Nanobody mutations against a Myxococcota redoxin family protein

The target is a redoxin family protein from Myxococcota: MDRLSTLGVRAWSRWLLALTCGGAAACSDGGGAKDAPARSRVDAVQAEAPAAVDLSGFCETLHEPAAAPPVAMPMLRDGSPPDHRGKKRWINVWATWCKPCIEELPRLARWHQELSARSDFDLVFVAADADHDAVAAFAAAHPEVEGTLELRDAGHLDPWVQGLGLAGSAVLPVHIFVGADDRVRCLRSAGVGEADRPAIEQLLVSM

The starting nanobody, numbered sequentially along the chain, is: DVQLQASGGGSVQAGGSLRLSCVASQNTISNFVAGWYRQVPGSQRERVALILIDGTDYAGSVEGRFTISRDNAKNSIYLQMNNLKPEDSAVYYCRAYGRREYWGQGTQVTVSS

The predicted pose of the binder on its target:
Amino acid sequence: MDRLSTLGVRAWSRWLLALTCGGAAACSDGGGAKDAPARSRVDAVQAEAPAAVDLSGFCETLHEPAAAPPVAMPMLRDGSPPDHRGKKRWINVWATWCKPCIEELPRLARWHQELSARSDFDLVFVAADADHDAVAAFAAAHPEVEGTLELRDAGHLDPWVQGLGLAGSAVLPVHIFVGADDRVRCLRSAGVGEADRPAIEQLLVSM
Amino acid sequence: DVQLQASGGGSVQAGGSLRLSCVASQNTISNFVAGWYRQVPGSQRERVALILIDGTDYAGSVEGRFTISRDNAKNSIYLQMNNLKPEDSAVYYCRAYGRREYWGQGTQVTVSS
């Protein structure tokens, strides 16, 4: 994927000045100047091609780069986290008691593998459980969260994510998108589904 | 708040069986990690068995002898303890664990040689 491909999506090229849609059925891109009742073409043009995703609908908190807070990881059970500095991160805060967290794990693992071709990022799990035994038992059966970090104190979750801009108490899962500058760009206190993939991809590519 | 009531303890001879019960007062226990822990005097509580959202886990010392189960209609969890040994003697506590944790009051199990 190069810069021209991205510009073509956002700005629609000179050919878009002609308003004839490329890529629909019936060769309307290749023969856009030649046919189509104006109404049909207007309808096709107004059924927008994939536009840039509105991240404000995905992120509960979306920070401008200049105002983005540091991720400021709280204390972990096993001390310092692996060194992720200089890399983008997708942090997933989960718990063994969190049904929607567990439900999305295979999707997150698949997306991590697929999206790594387009963005250099780490997928980082942080367990918010109060009980290490529960985390260890779950991780033994679920390789997706092998190597999960664990909060030392579950009571640190809310102050941490509130400092990142979350209003109120966290609802798991919490997704935190961190730029290579160690600053938080997006915070979401809800699960992610297939419809959210374009927003996540845009975040990971652009931050 | 959820309150947990543990029962079913008692004295048995080695090789015997007991079934512990834990009833939650209000909420469905099916949405929690739930389990049994035990404690002998002077030691920390130790995990015996857990019901996770999608599976079970046992301490190695009880695997194959103990079975944890859940009855959602009765909002209860159980611990079937078979082939009991004197080292299984302890106070047994049930726990329901989610964003908050809840403990039962404990029930004594005594296994004599």
């Amino acid at each position: 994927m190069d810069r021209l491909s991205t510009l073509g999506v956002r700005a629609w090229s000179r050919w878009l000045l002609a308003l004839t849609c490329g890529g629909a059925a019936a060769c309307s891109d290749g023969g856009g100047a030649k046919d189509a009742p104006a109404r049909s073409r207007v309808d096709a043009v107004q059924a927008e091609a994939p536009a840039a995703v509105d991240l404000s609908g995905f992120c509960e908190t979306l920070h401008e780069p200049a105002a983005a807070p540091p991720v400021a990881m709280p204390m972990l059970r096993d001390g310092s986290p692996p060194d992720h500095r200089g890399k983008k991160r997708w942090i997933n805060v989960w718990a063994t008691w969190c049904k929607p967290c567990i439900e999305e794990l295979p999707r997150l693992a698949r997306w991590h593998q697929e999206l790594s071709a387009r963005s250099d990022f780490d997928l980082v799990f942080v367990a918010a459980d109060a009980d290490h035994d529960a985390v260890a038992a779950f991780a033994a059966a679920h390789p997706e969260v092998e190597g999960t970090l664990e909060l030392r104190d579950a009571g640190h979750l809310d102050p941490w994510v509130q400092g990142l801009g979350l209003a109120g108490s966290a609802v798991l899962p919490v997704h935190i998108f961190v730029g290579a500058d160690d600053r938080v760009r997006c915070l979401r206190s809800a699960g992610v589904g297939e419809a959210d993939r374009p927003a996540i991809e845009q975040l990971l590519v652009s931050m | 708040d959820v309150q947990l009531q543990a029962s079913g303890g008692g004295s048995v001879q080695a090789g015997g069986s007991l079934r512990l019960s834990c009833v939650a007062s209000q909420n469905t226990i099916s949405n929690f990690v739930a389990g049994w822990y035990r404690q002998v005097p002077g030691s920390q509580r130790e995990r015996v068995a857990l019901i996770l959202i999608d599976g079970t886990d046992y301490a190695g010392s009880v695997e194959g002898r103990f079975t944890i189960s859940r009855d959602n209609a009765k909002n209860s969890i159980y611990l079937q303890m078979n082939n009991l040994k004197p080292e299984d003697s302890a106070v047994y506590y049930c726990r329901a664990y989610g964003r908050r944790e809840y403990w039962g009051q404990g029930t004594q199990v005594t296994v004599s040689s």

All structures and effects described here are computed predictions, and none has been measured in an experiment.

The first variant carries G98L in CDR3, where the glycine backbone hydrogen-bonds to target W97. When G98L is introduced into the starting design, predicted binding is greatly weakened. The mutant has no reliable placement on the target, which suggests that the loop needs either glycine's flexibility or its lack of bulk. The starting design remains the incumbent, the best design so far.

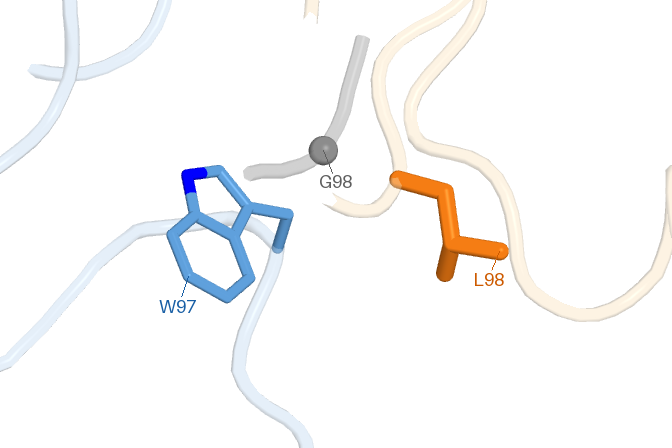
G98L laid onto the earlier design's pose beside target W97, with the old residue in gray, the new side chain in orange and the target in blue. Only one of the repeated predictions is pictured each time, with dashes for its possible hydrogen bonds; the text counts only contacts that most of the models share.

V33M lengthens a CDR1 side chain that rests against target T96 and W97. The resulting binder is predicted to underperform the incumbent, and the mutation is dropped. No dependable bound arrangement emerges, perhaps because long, flexible methionine fits poorly where compact valine sits.

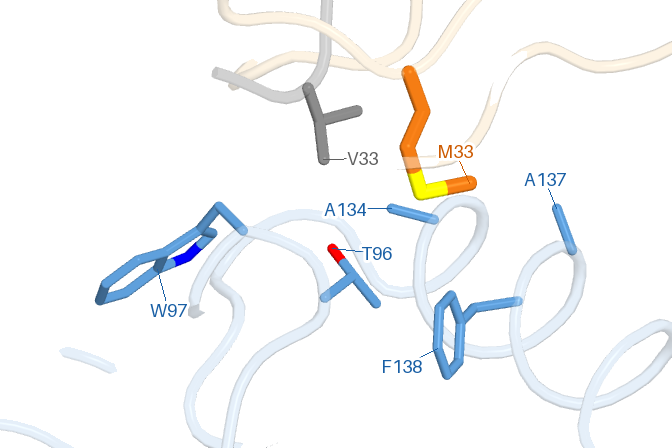
V33M with target T96, W97, A134, A137 and F138.

D54F puts an aromatic ring in place of a CDR2 aspartate that hydrogen-bonds to target H142. It is expected to weaken the complex, so D54 stays. The mutant's position on the target is uncertain, but phenylalanine cannot make the aspartate's hydrogen bond, which is a plausible cause.

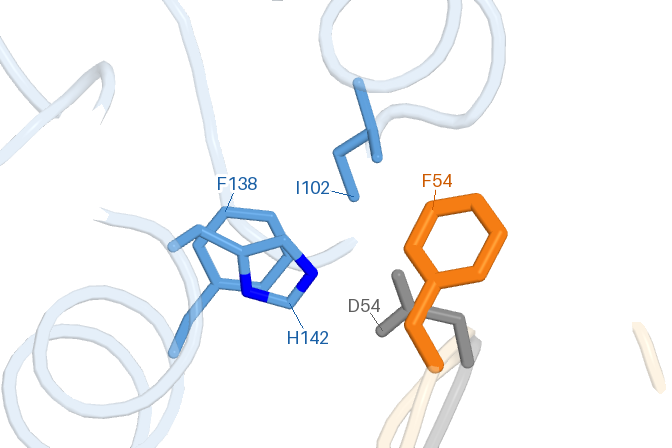
D54F with target I102, F138 and H142.

G98F returns to the glycine whose backbone bonds to target W97, this time adding a ring. Modelled binding deteriorates sharply, and the incumbent stands. As with leucine, no convincing complex forms, consistent with a large side chain crowding or reshaping CDR3.

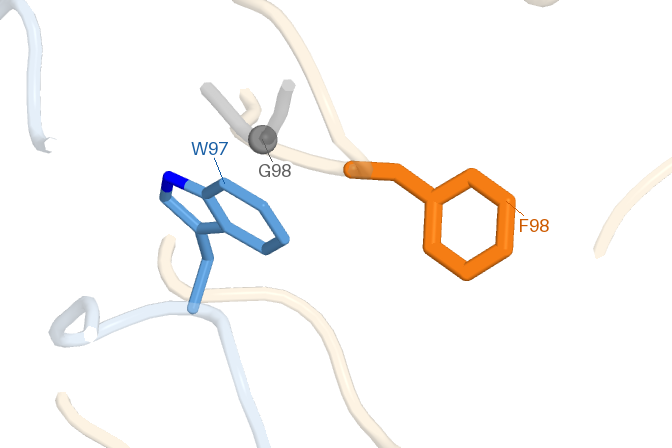
G98F beside target W97.

A34L enlarges a CDR1 residue that has no steady contact with the target. The mutation is predicted to enhance affinity, and this variant becomes the incumbent. L34 makes no steady contact either, while binder R47 loses its packing against target D133 and binder L52 loses its packing against target F138. These contacts do not explain the gain, though leucine may fill space within the nanobody and so support the binding loops.

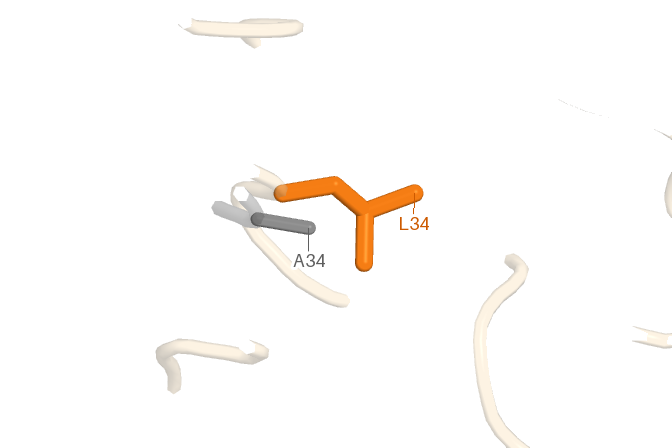
A34L, with no target residue close enough to be drawn.

V33S puts a small polar side chain in place of the valine lying against target T96 and W97. The mutant is expected to bind far less avidly than the incumbent and is set aside. It finds no well-defined pose, probably because serine offers too little nonpolar surface to cover those two residues.

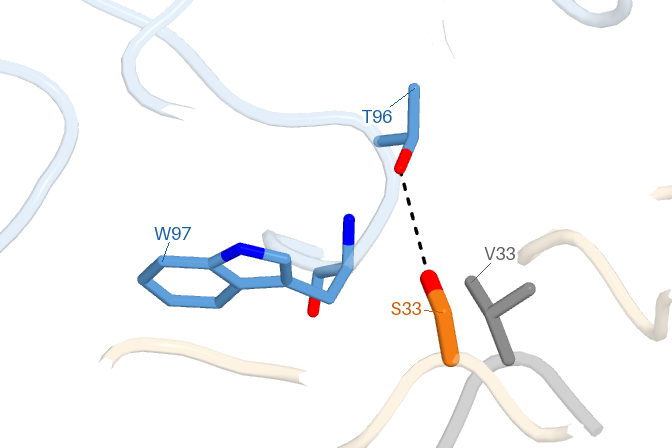
V33S with target T96 and W97.

R99I replaces a CDR3 arginine that lies against target W97, forms a salt bridge with target D158 and hydrogen-bonds to the backbone of target A170. When R99I is introduced into the incumbent, predicted binding is much weaker, so R99 is retained. The mutant cannot be placed with confidence. Isoleucine is nonpolar enough to pack against tryptophan, but the site likely also needs arginine's reach and polar tip.

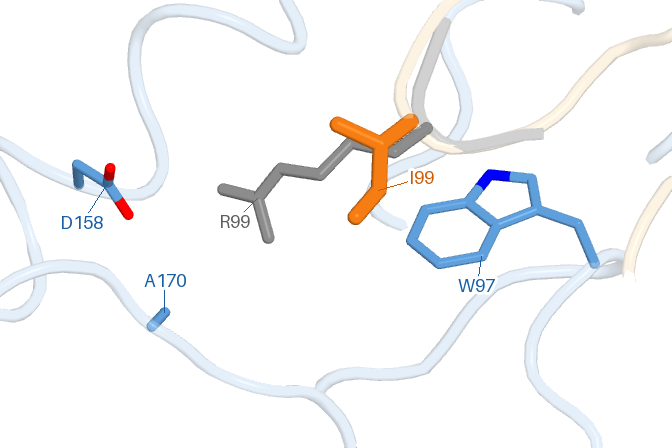
R99I with target W97, D158 and A170.

Y97L changes a CDR3 tyrosine that touches target W97, D129, D131 and A134, and hydrogen-bonds to D129 and the backbone of A130 and D131. This binder is predicted to outperform the incumbent by a wide margin and replaces it, carrying both A34L and Y97L. L97 touches only target D131, while binder R47 regains target D133 and binder L50 gains contact with target A134. The loss of so many tyrosine contacts makes the gain hard to explain. One possibility is that the smaller residue lets the surrounding surface seat better, and that the old hydrogen bonds did little to repay the cost of stripping water from polar groups.

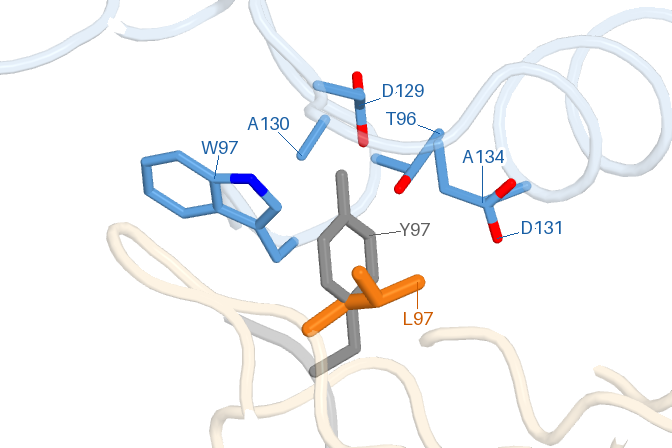
Y97L with target T96, W97, D129, A130, D131 and A134.

G98S adds only a small side chain to the glycine that bonds through its backbone to target W97. It is expected to weaken the complex severely and is not kept. S98 still makes the backbone hydrogen bond, so that contact does not account for the loss. Since serine, leucine and phenylalanine all fare badly, the loop probably favors a backbone shape that only glycine adopts easily.

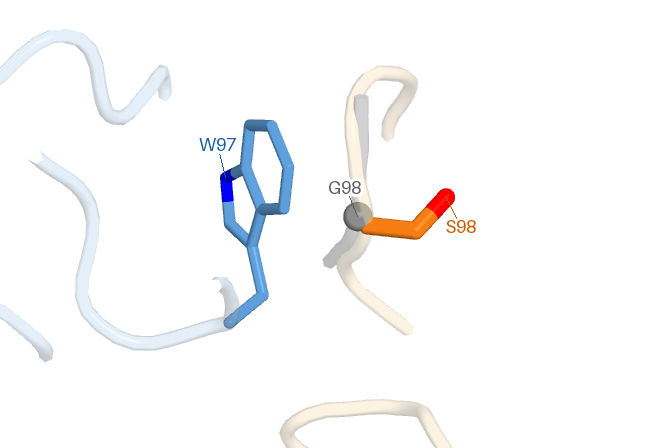
G98S beside target W97.

R95Y exchanges a CDR3 arginine that packs against target D131 and forms a salt bridge with it. Computed binding improves, and R95Y joins A34L and Y97L in the incumbent. Y95 keeps the packing against D131 and hydrogen-bonds to it. Binder L97 now reaches target W97, and binder E101 comes close to the like-charged target D131. Better packing around CDR3 may outweigh both that repulsion and the lost salt bridge.

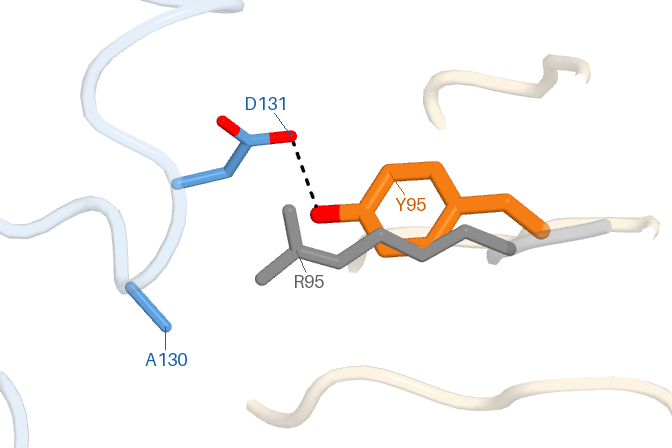
R95Y with target A130 and D131.

R99A truncates the arginine that, in the current incumbent, lies against target W97 and hydrogen-bonds to the backbone of target A170. The mutation is predicted to reduce affinity strongly and is discarded. As with isoleucine, no trustworthy pose results. The incumbent no longer shows the salt bridge to target D158, so arginine's value seems to lie in its long packing surface and its bond to the target backbone.

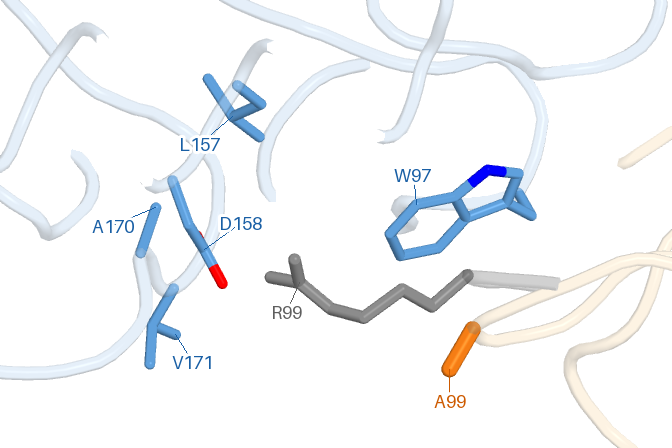
R99A laid onto the earlier design's pose, with target W97, L157, D158, A170 and V171.

G55V adds a branched side chain to a CDR2 glycine with no stable target contact. The mutant is expected to bind much less avidly than the incumbent, which keeps G55. Its binding mode is unresolved, and there is no direct contact to explain the loss. Valine may distort the turn that presents the neighboring binder residues I53 and D54.

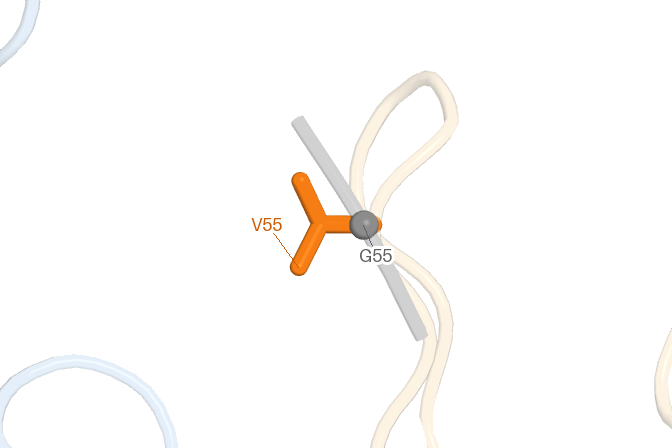
G55V laid onto the earlier design's pose, with no target residue near enough to be drawn.

D54V swaps the aspartate bonded to target H142 for a small nonpolar residue. When D54V is introduced into the incumbent, modelled binding is greatly weakened, and the aspartate again stays. No clear bound pose is found. Valine and phenylalanine differ widely in size, yet neither side chain can hydrogen-bond, which points to a need for polarity here.

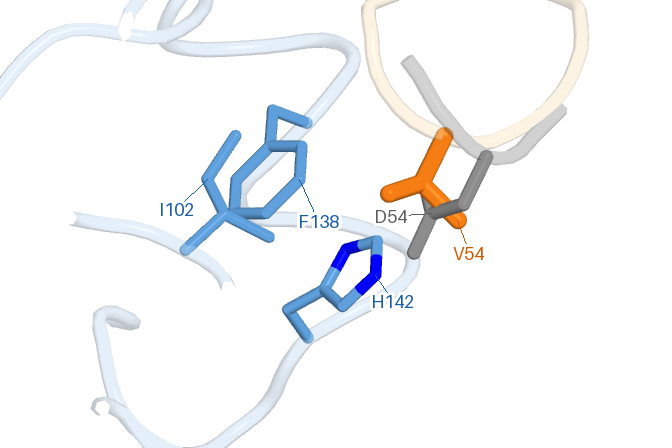
D54V laid onto the earlier design's pose, with target I102, F138 and H142.

V33F places a bulky ring where valine meets target T96 and W97. The binder is predicted to fall far short of the incumbent and is not carried forward. It has no reliable placement on the target. Taken with methionine and serine, this suggests a snug site that suits both the size and the nonpolar character of valine.

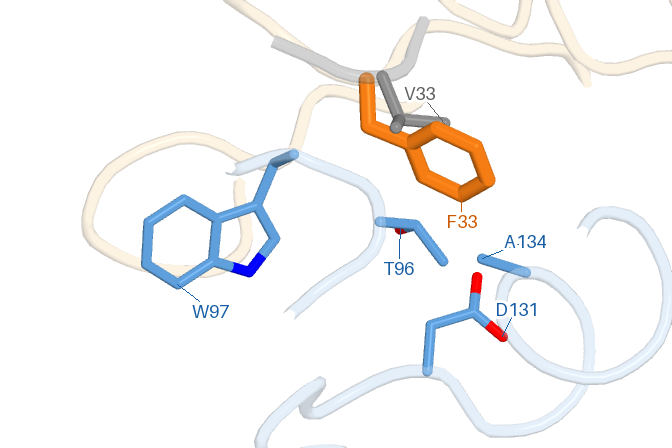
V33F laid onto the earlier design's pose, with target T96, W97, D131 and A134.

Y95I replaces the tyrosine that packs against and hydrogen-bonds to target D131. It is expected to leave the strength of the complex essentially unchanged, so the incumbent keeps Y95. I95 only grazes D131, and binder L97 loses contact with target W97. Neither that contact nor the tyrosine's hydrogen bond appears essential, and the earlier gain from R95Y may owe more to replacing arginine with an uncharged, largely nonpolar residue.

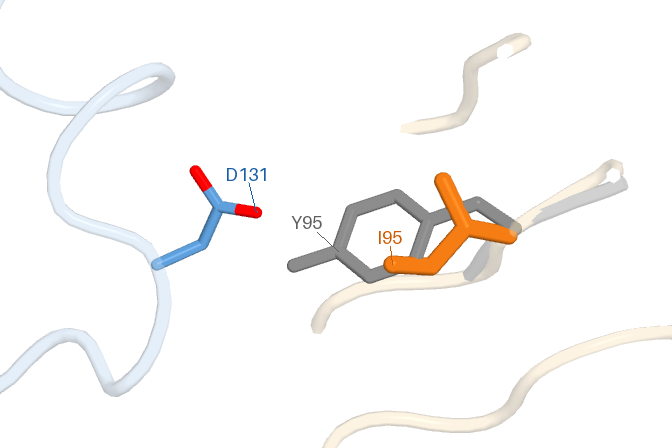
Y95I beside target D131.

The best design overall carries A34L, R95Y and Y97L. It has a confidently modelled interface and is predicted to bind far better than the starting nanobody. Its sequence is: DVQLQASGGGSVQAGGSLRLSCVASQNTISNFVLGWYRQVPGSQRERVALILIDGTDYAGSVEGRFTISRDNAKNSIYLQMNNLKPEDSAVYYCYALGRREYWGQGTQVTVSS

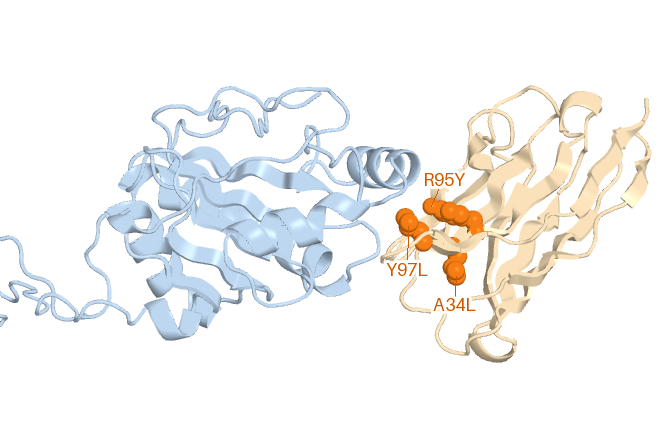
The whole final complex, with the target in pale blue, the binder in pale orange and the side chains from A34L, R95Y and Y97L as orange spheres.

The predictions favor a binder that surrounds target W97. That takes a compact nonpolar valine at binder position 33, a glycine at 98 whose backbone bonds to the tryptophan, and an arginine at 99 that lies against it and reaches the backbone of target A170. At position 54 they favor aspartate, as a polar partner for target H142. Binder I53 also touches target W97, binder Y37 bonds to target D131, and binder L50, L52 and D57 cover the target helix bearing A134, A137 and F138, although no variant tests these positions.

Near target D131, the predictions favor leucine over tyrosine at binder position 97, and an uncharged residue at 95, where tyrosine and isoleucine do about equally well. Away from direct contact, they favor leucine at 34 and glycine at 55. They argue against adding a side chain at 98, branching at 55, moving to a larger or a small polar residue at 33, making 54 nonpolar and shortening 99. They also caution against judging a residue by its hydrogen bonds and salt bridges alone, since the largest predicted gain comes from a mutation that gives up polar contacts.